# Substitutions in an antibody Fv against a complex I assembly factor

The target is NADH dehydrogenase [ubiquinone] 1 alpha subcomplex assembly factor 3 from Glomeromycetes, or possibly one domain of it.

Target sequence: MASAFHNMFDDSATRSVTLVKQIRDDGFLLSSNVRLFGPVILLNGDVFLWDVPQNSKLSDEWNVDFMKIFEVIVPKPELLIVGTGKSIVPIAPKIRQYIHKLGMQIEILDTKNASSTFNVLTEEGRRVAAALLPLKPTSARTGKAL

The site centres on a helical stretch from Lys112 to Glu124, which presents hydrophobic Val120 and Leu121 beside acidic Glu123 and Glu124. Around it lie strand residues such as Ile23, Leu79 and Glu107, and loop residues such as Asp110 and Arg126.

Starting Fv: VH: QVQLQESGPGLVKPSETLSLTCTVSGFSDSIYGDHWVRQAPGKGLEWLGVIIFDDNTHYNTPFTSRLTISVDTSKNQFSLKLSSVTAADTAVYYCARRQGRRGLHWGQGTLVTVSS VL: EIVLTQSPDFQSVTPKEKVTITCRASQSKYSVFHWYQQKPDQSPKLLIKHATELASGIPSRFSGSGSGTDFTLTINSLEAEDAATYYCQQTYGGPITFGQGTKLEIK

Predicted structure:
């Protein structure tokens, strides 16, 4: 009875799936209608605030400690998509090596491309995570411009 | 329930700009991308480009210098401009919107002929 | 850039026979893979999504298989209405690639 009702409406709602609905200068609006300020990680249907350096020298400022959640998470995603803000910014090779050692792949994109790629692959049922900087540097702790 | 409709001139002169508009009616989520695809007579499908989040565009490599895709969200429309056309650009042009897990939802297509 | 190569380009087939169409990607990337059917003077129609899932309303004689770089569309017991051109498609995020197409005709 309940399954027939569900099938009859062809409901494709994916309440267990969290997508990026809108990208703002200071953060994100998610498909759950949750608004977040500052960098975020989208992982296994959950969202986490990500307290990470947001300057133009990510290769100097980022280290593997900012990626430690992927070491302990189960199940691990197949792919981590990193959004570096308004434009693509290189990251330290040691981070790529670390992610690869965990059995994952990593792609570096600007935040808009990262968000759209995350949405598409997630909707298609792939196990992907996103680590996204906002378009403008914004504190994950306070929601204020940096 | 969602419908896409291409509109624009069916005949374009060489060296001019081909301009098409896709109007989307019915409920449709636009966060996955709006595409243009063409098919020359007797040939296969050729992806031209996509616009995502109303301003993030990706164009197929041969078209990067000639193609512009834009959006008018107030009218639920997106558009194609292809400059400097030749006879090789004669094709049926389809607009398509990605509907999440359902893949692309296609318009009916419109034939554009490039001829003097 | 990912190139999709289909085989065969063309096939003439007796009704009720099994048909196999292959699609090979030039590289394996975490892309999503679909099959489309296009009949003359019609828009393409989604047939198989995610390499193996039948789209809504598609007969069970169609099936898809494969992963990585090698994908197969199978039509068990071909029907006259299956005469069409078939395209494989991949996407990674926004950009799309189509195979060159396989035209099936009925003898």

Numbering is sequential along each chain. All structures and binding outcomes here come from computation rather than measurement. Each mutant is compared with its parent, the best design up to that point.

## VL G93I

VL Gly93, in CDR-L3, only grazes target Thr117 and Val120. With isoleucine here, the mutant is a far poorer predicted binder and is dropped. It cannot be placed reliably on the target, so its contacts are unknown. A branched side chain may not fit so close to the helix, or the loop may need glycine's backbone freedom.

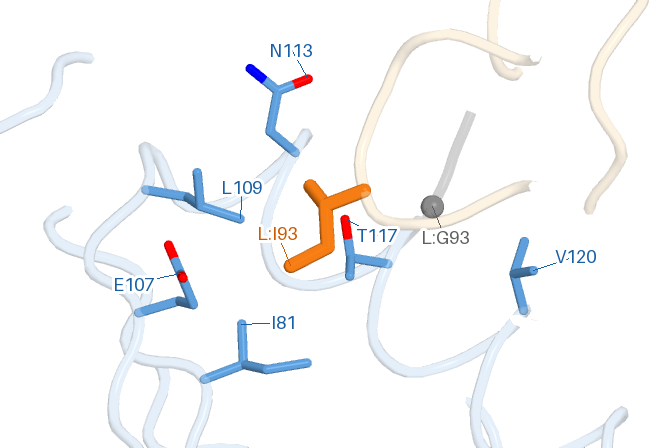
VL G93I laid onto the parent's pose near target Asn113, Thr117 and Val120, with the old side chain gray, the new one orange and target residues blue. Each close-up shows one of several predicted models, with close polar atoms joined by dashes; the text follows the consensus of the predictions, so the two can differ.

## VH R98Y and G100L

In CDR-H3, VH Arg98 rests on target Val120 and forms a salt bridge with Glu124, while VH Gly100 brushes target Glu123 and Glu124. The double mutant ranks worse, and the parent stays. Its modelled position is too uncertain to interpret, and this comparison cannot separate the substitutions.

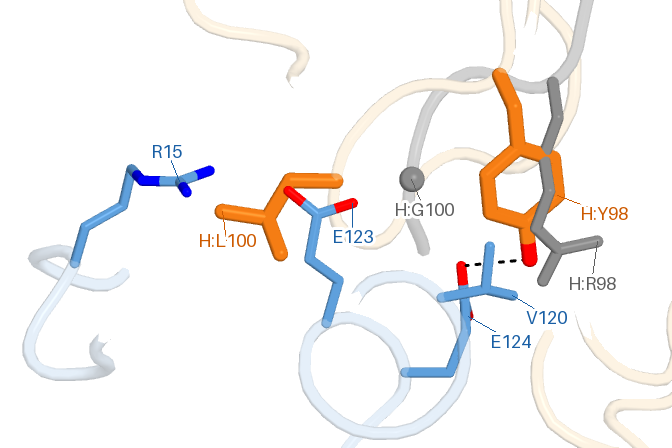
VH R98Y and G100L with target Arg15, Val120, Glu123 and Glu124.

## VH R101G

VH Arg101, also in CDR-H3, lies against target Glu123. Removing its side chain leaves predicted affinity about the same, so the parent is kept. Glycine makes only glancing contact with Glu123 and Glu124. Elsewhere, VH Tyr32 leaves target Val120, and VL Lys29 loses its salt bridge to target Glu107. The arginine seems to contribute little, despite its acidic surroundings.

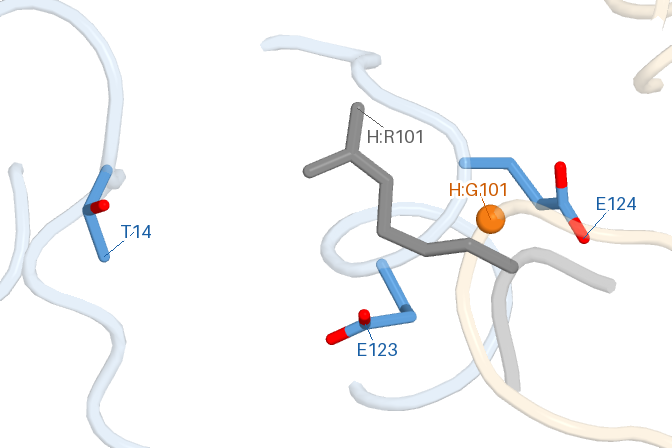
VH R101G with target Thr14, Glu123 and Glu124.

## VH Y32L

VH Tyr32, in CDR-H1, touches target Leu19, Asn119, Val120 and Glu123, and hydrogen-bonds to that glutamate. Leucine is predicted to boost binding, and this mutant becomes the parent.

Leucine still meets Asn119, Val120 and Glu123 but gives up Leu19 and the hydrogen bond, and VH Arg101 no longer rests on target Glu123. These losses do not explain the gain. Perhaps a smaller aliphatic side chain sits more comfortably against the helix.

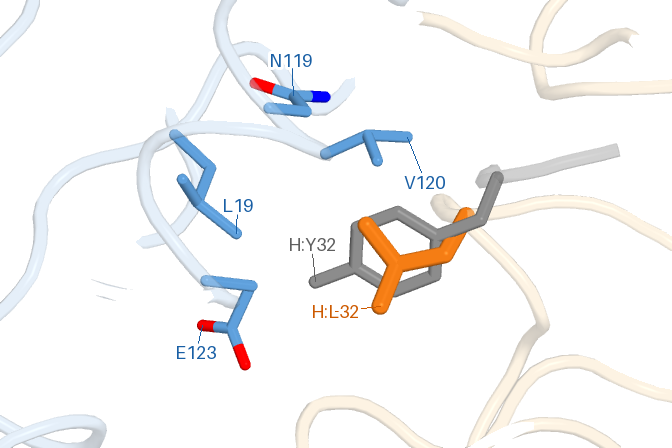
VH Y32L with target Leu19, Asn119, Val120 and Glu123.

## VH N56Y

In CDR-H2, VH Asn56 contacts target Lys112 and hydrogen-bonds to Asn113. Predicted affinity rises with tyrosine, which is carried forward.

The new side chain lies against both Lys112 and Asn113 and hydrogen-bonds to target Asp110. Its broader surface and longer reach probably outweigh the hydrogen bonds to Asn113 that are lost from this position and from VH His58.

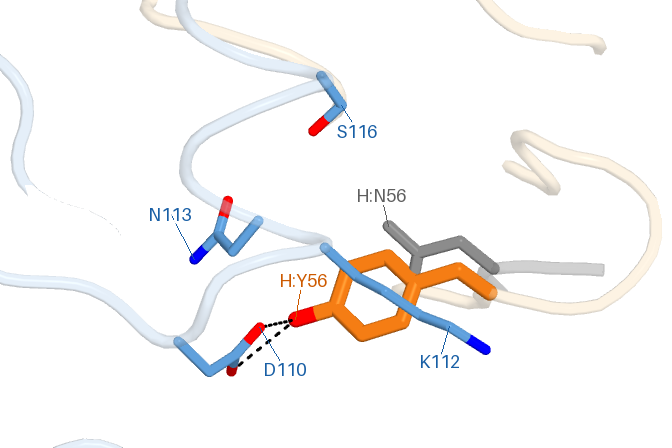
VH N56Y with target Asp110, Lys112, Asn113 and Ser116.

## VH R98K

VH Arg98 still leans on target Val120 and pairs with Glu124. The lysine mutant ranks about level with the parent and is not adopted. Lysine preserves the salt bridge while its packing moves from Val120 to Glu124, so either cation appears to serve.

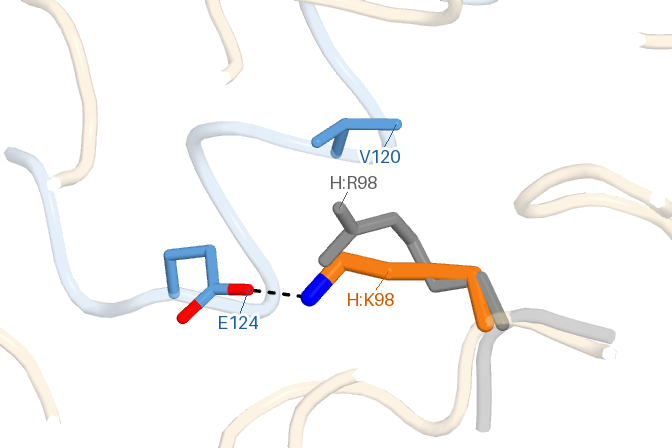
VH R98K with target Val120 and Glu124.

## VH G100L and VL Y30I

VH Gly100 sits at the fringe of target Glu123 and Glu124, while VL Tyr30, in CDR-L1, covers target Glu78, Leu79, Gln105 and Arg126. The predicted effect of replacing both is negative, and neither change is kept.

Isoleucine reaches the same residues as tyrosine, leucine meets Glu123, and VH Arg101 gains a backbone hydrogen bond with that glutamate. The contacts thus offer no clear cause. Strain in CDR-H3 from losing its glycine is one possibility.

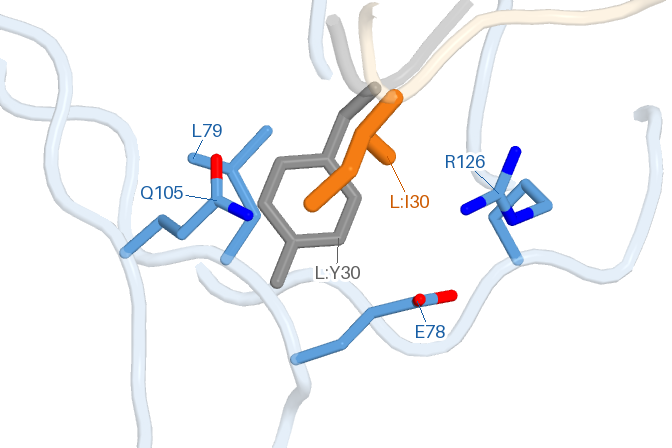
VL Y30I with target Glu78, Leu79, Gln105 and Arg126.

## VH F53L and VL K29R

VH Phe53, in CDR-H2, spans target Val20, Ile23, Ser115 and Ser116. VL Lys29, in CDR-L1, only just reaches target Glu107 in this model of the parent. Together the substitutions are predicted to diminish binding, so the parent stands.

Leucine touches target Lys21 and Ile23 but loses the helix serines, and arginine finds no lasting partner. The ring may be needed to bridge strand and helix, though either substitution could be responsible.

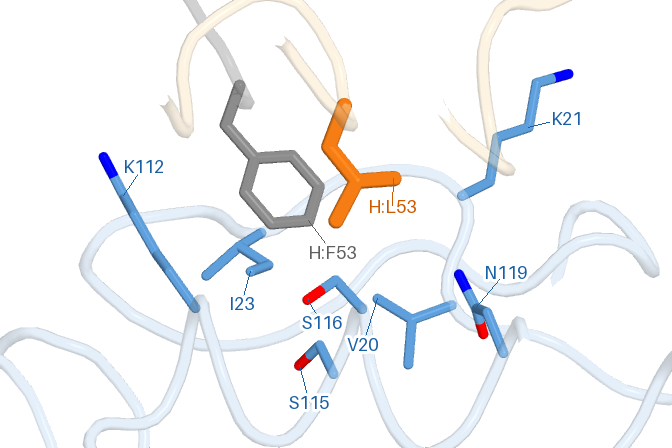
VH F53L with target Val20, Lys21, Ile23, Ser115 and Ser116.

## VL S31Q and V32I

In CDR-L1, VL Ser31 makes a backbone hydrogen bond with target Arg126, and VL Val32 abuts target Glu124. This mutant is a better predicted binder and takes over as parent.

Glutamine keeps the backbone bond, while isoleucine adds target Leu121 and Arg126 to the Glu124 contact. VH Arg101 also settles against Glu124. Fuller packing by isoleucine is a plausible reason, but neither substitution is tested alone.

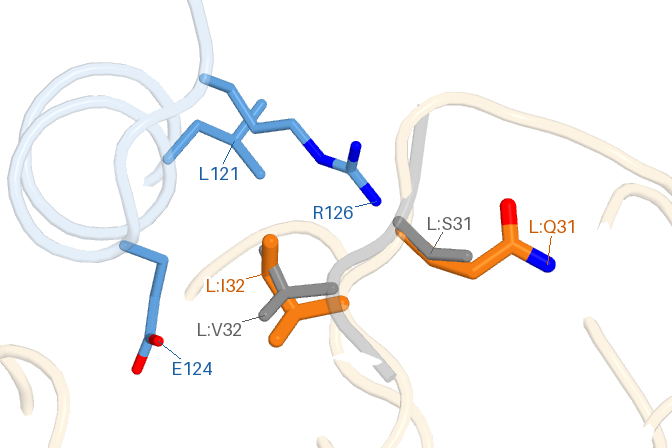
VL S31Q and V32I with target Leu121, Glu124 and Arg126.

## VH R98Y

VH Arg98, with its contact to target Val120 and salt bridge to Glu124, now changes to tyrosine on its own. The predicted effect is neutral, and arginine stays.

Tyrosine lies against both target residues and hydrogen-bonds to Glu124, so a neutral donor can apparently replace the charge. This casts suspicion on VH G100L in the earlier pairing, although the parent has changed since then.

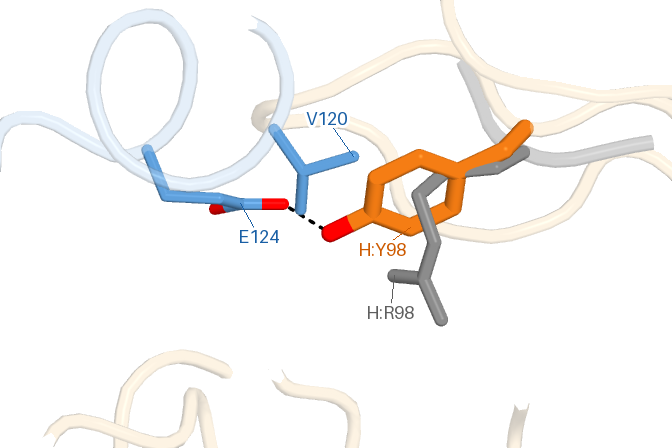
VH R98Y with target Val120 and Glu124.

## VL K29V

In the current parent, VL Lys29 forms a salt bridge with target Glu107. Predicted affinity falls steeply with valine, and the mutant is set aside.

Valine makes no persistent target contact, and the Fv shifts on the site. VL Gln31 and Ile32 lose their hold on target Arg126, and VL Tyr92 leaves target Leu79. A short, nonpolar, beta-branched residue cannot pair with Glu107 and may also reshape CDR-L1, which would account for the wider disruption.

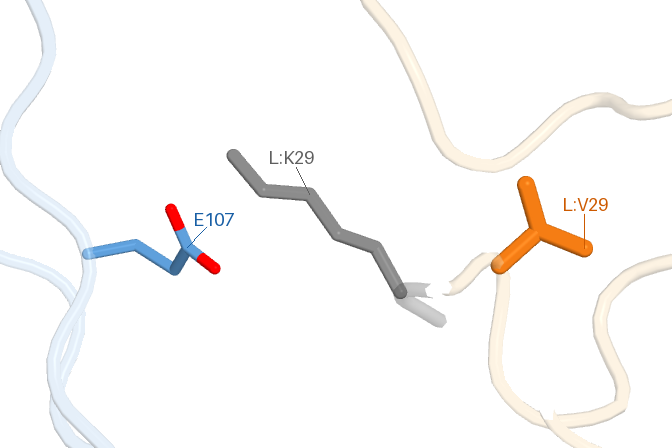
VL K29V with target Glu107.

## VH I52V and VL H50R

VH Ile52, in CDR-H2, sits against target Ser116, and VL His50, in CDR-L2, hydrogen-bonds to target Glu124. The mutant ranks better, and both substitutions pass into the parent.

Arginine forms a salt bridge with Glu124, whereas valine scarcely reaches Ser116. VL Tyr30 gains a backbone hydrogen bond with target Arg126, and VH Arg101 comes away from Glu124. The new charge pair could explain the gain, but its share cannot be separated from that of the valine.

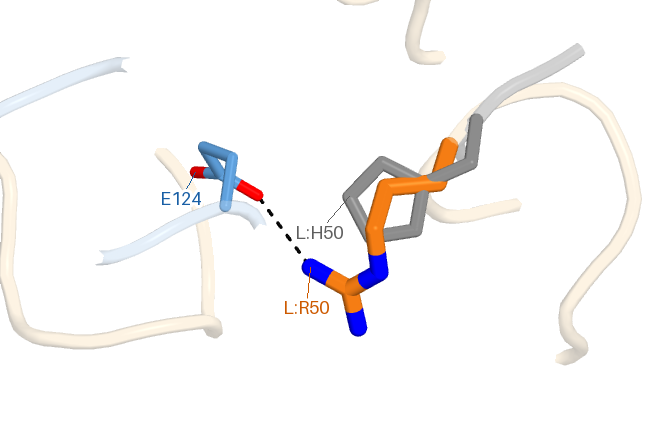
VL H50R with target Glu124.

## VL Y30P

VL Tyr30 lies over target Glu78, Leu79 and Gln105 and has a backbone hydrogen bond with Arg126. Proline leaves predicted binding essentially unchanged, so tyrosine remains.

Proline loses Glu78 but contacts Leu79, Gln105 and Arg126 and keeps the backbone bond, while VL Tyr92 gains a hydrogen bond to target Glu107. An aromatic ring seems unnecessary at this position.

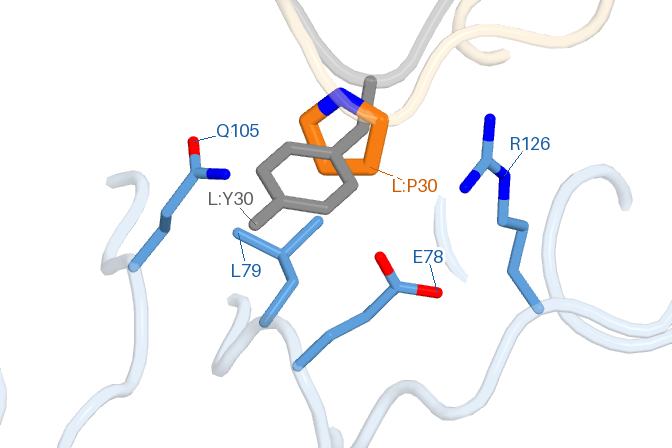
VL Y30P with target Glu78, Leu79, Gln105 and Arg126.

## VL K29H

VL Lys29 makes only marginal contact with target Glu107 in this parent. The histidine mutant ranks about the same and is not carried forward. Histidine hydrogen-bonds to Glu107. Since the lysine's salt bridge comes and goes between models, a polar residue that suits the loop may matter more than charge.

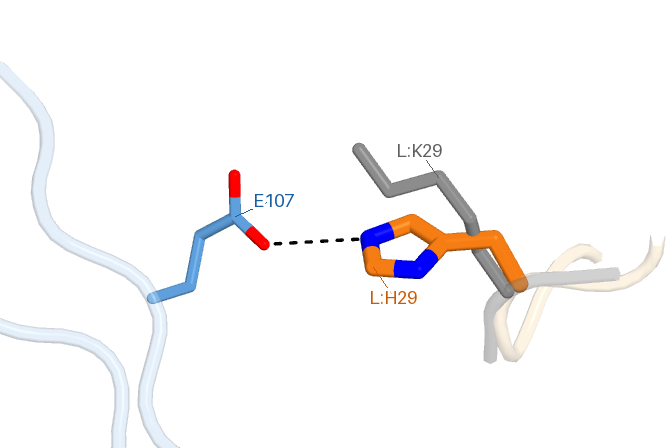
VL K29H with target Glu107.

## The resulting Fv

The best design overall carries VH Y32L, I52V and N56Y with VL S31Q, V32I and H50R. It is a far better predicted binder than the start, and its interface is modelled with confidence.

Its sequence: VH: QVQLQESGPGLVKPSETLSLTCTVSGFSDSILGDHWVRQAPGKGLEWLGVIVFDDYTHYNTPFTSRLTISVDTSKNQFSLKLSSVTAADTAVYYCARRQGRRGLHWGQGTLVTVSS VL: EIVLTQSPDFQSVTPKEKVTITCRASQSKYQIFHWYQQKPDQSPKLLIKRATELASGIPSRFSGSGSGTDFTLTINSLEAEDAATYYCQQTYGGPITFGQGTKLEIK

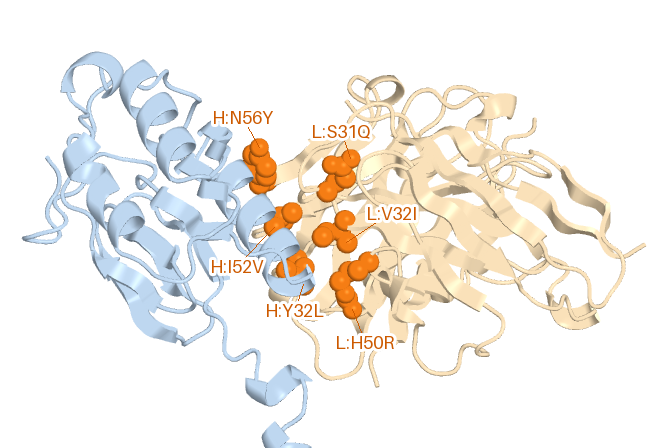
The whole complex, with the target pale blue, the Fv pale orange and side chains that differ from the start as orange spheres.

## What this target wants

Along the target helix, the predictions favor close packing by suitably sized side chains. They prefer leucine to tyrosine at VH 32, against target Asn119, Val120 and Glu123, and tyrosine to asparagine at VH 56, against target Lys112 and Asn113. The best model also has VH Phe53 spanning target Ile23 and the helix, VH Ile31 against target Leu19, Lys21 and Asn119, and VH Asp55 paired with target Lys112.

Around target Glu124, they favor cations or hydrogen-bond donors. VL Arg50 and VH Arg98 both form salt bridges there, with lysine or tyrosine about as good at VH 98. Nearby, VL Ile32 and Tyr92 supply hydrophobic cover for target Leu121, and VL 30 and 31 hold target Arg126 through backbone hydrogen bonds. VL 29 accepts lysine or histidine opposite target Glu107, while VL 30 tolerates proline and VH 101 glycine.

The predictions argue most strongly against isoleucine at VL 93 and valine at VL 29. VH G100L, VH F53L, VL Y30I and VL K29R also deserve caution, though each appears only in double mutants that rank worse, so their individual costs are unknown.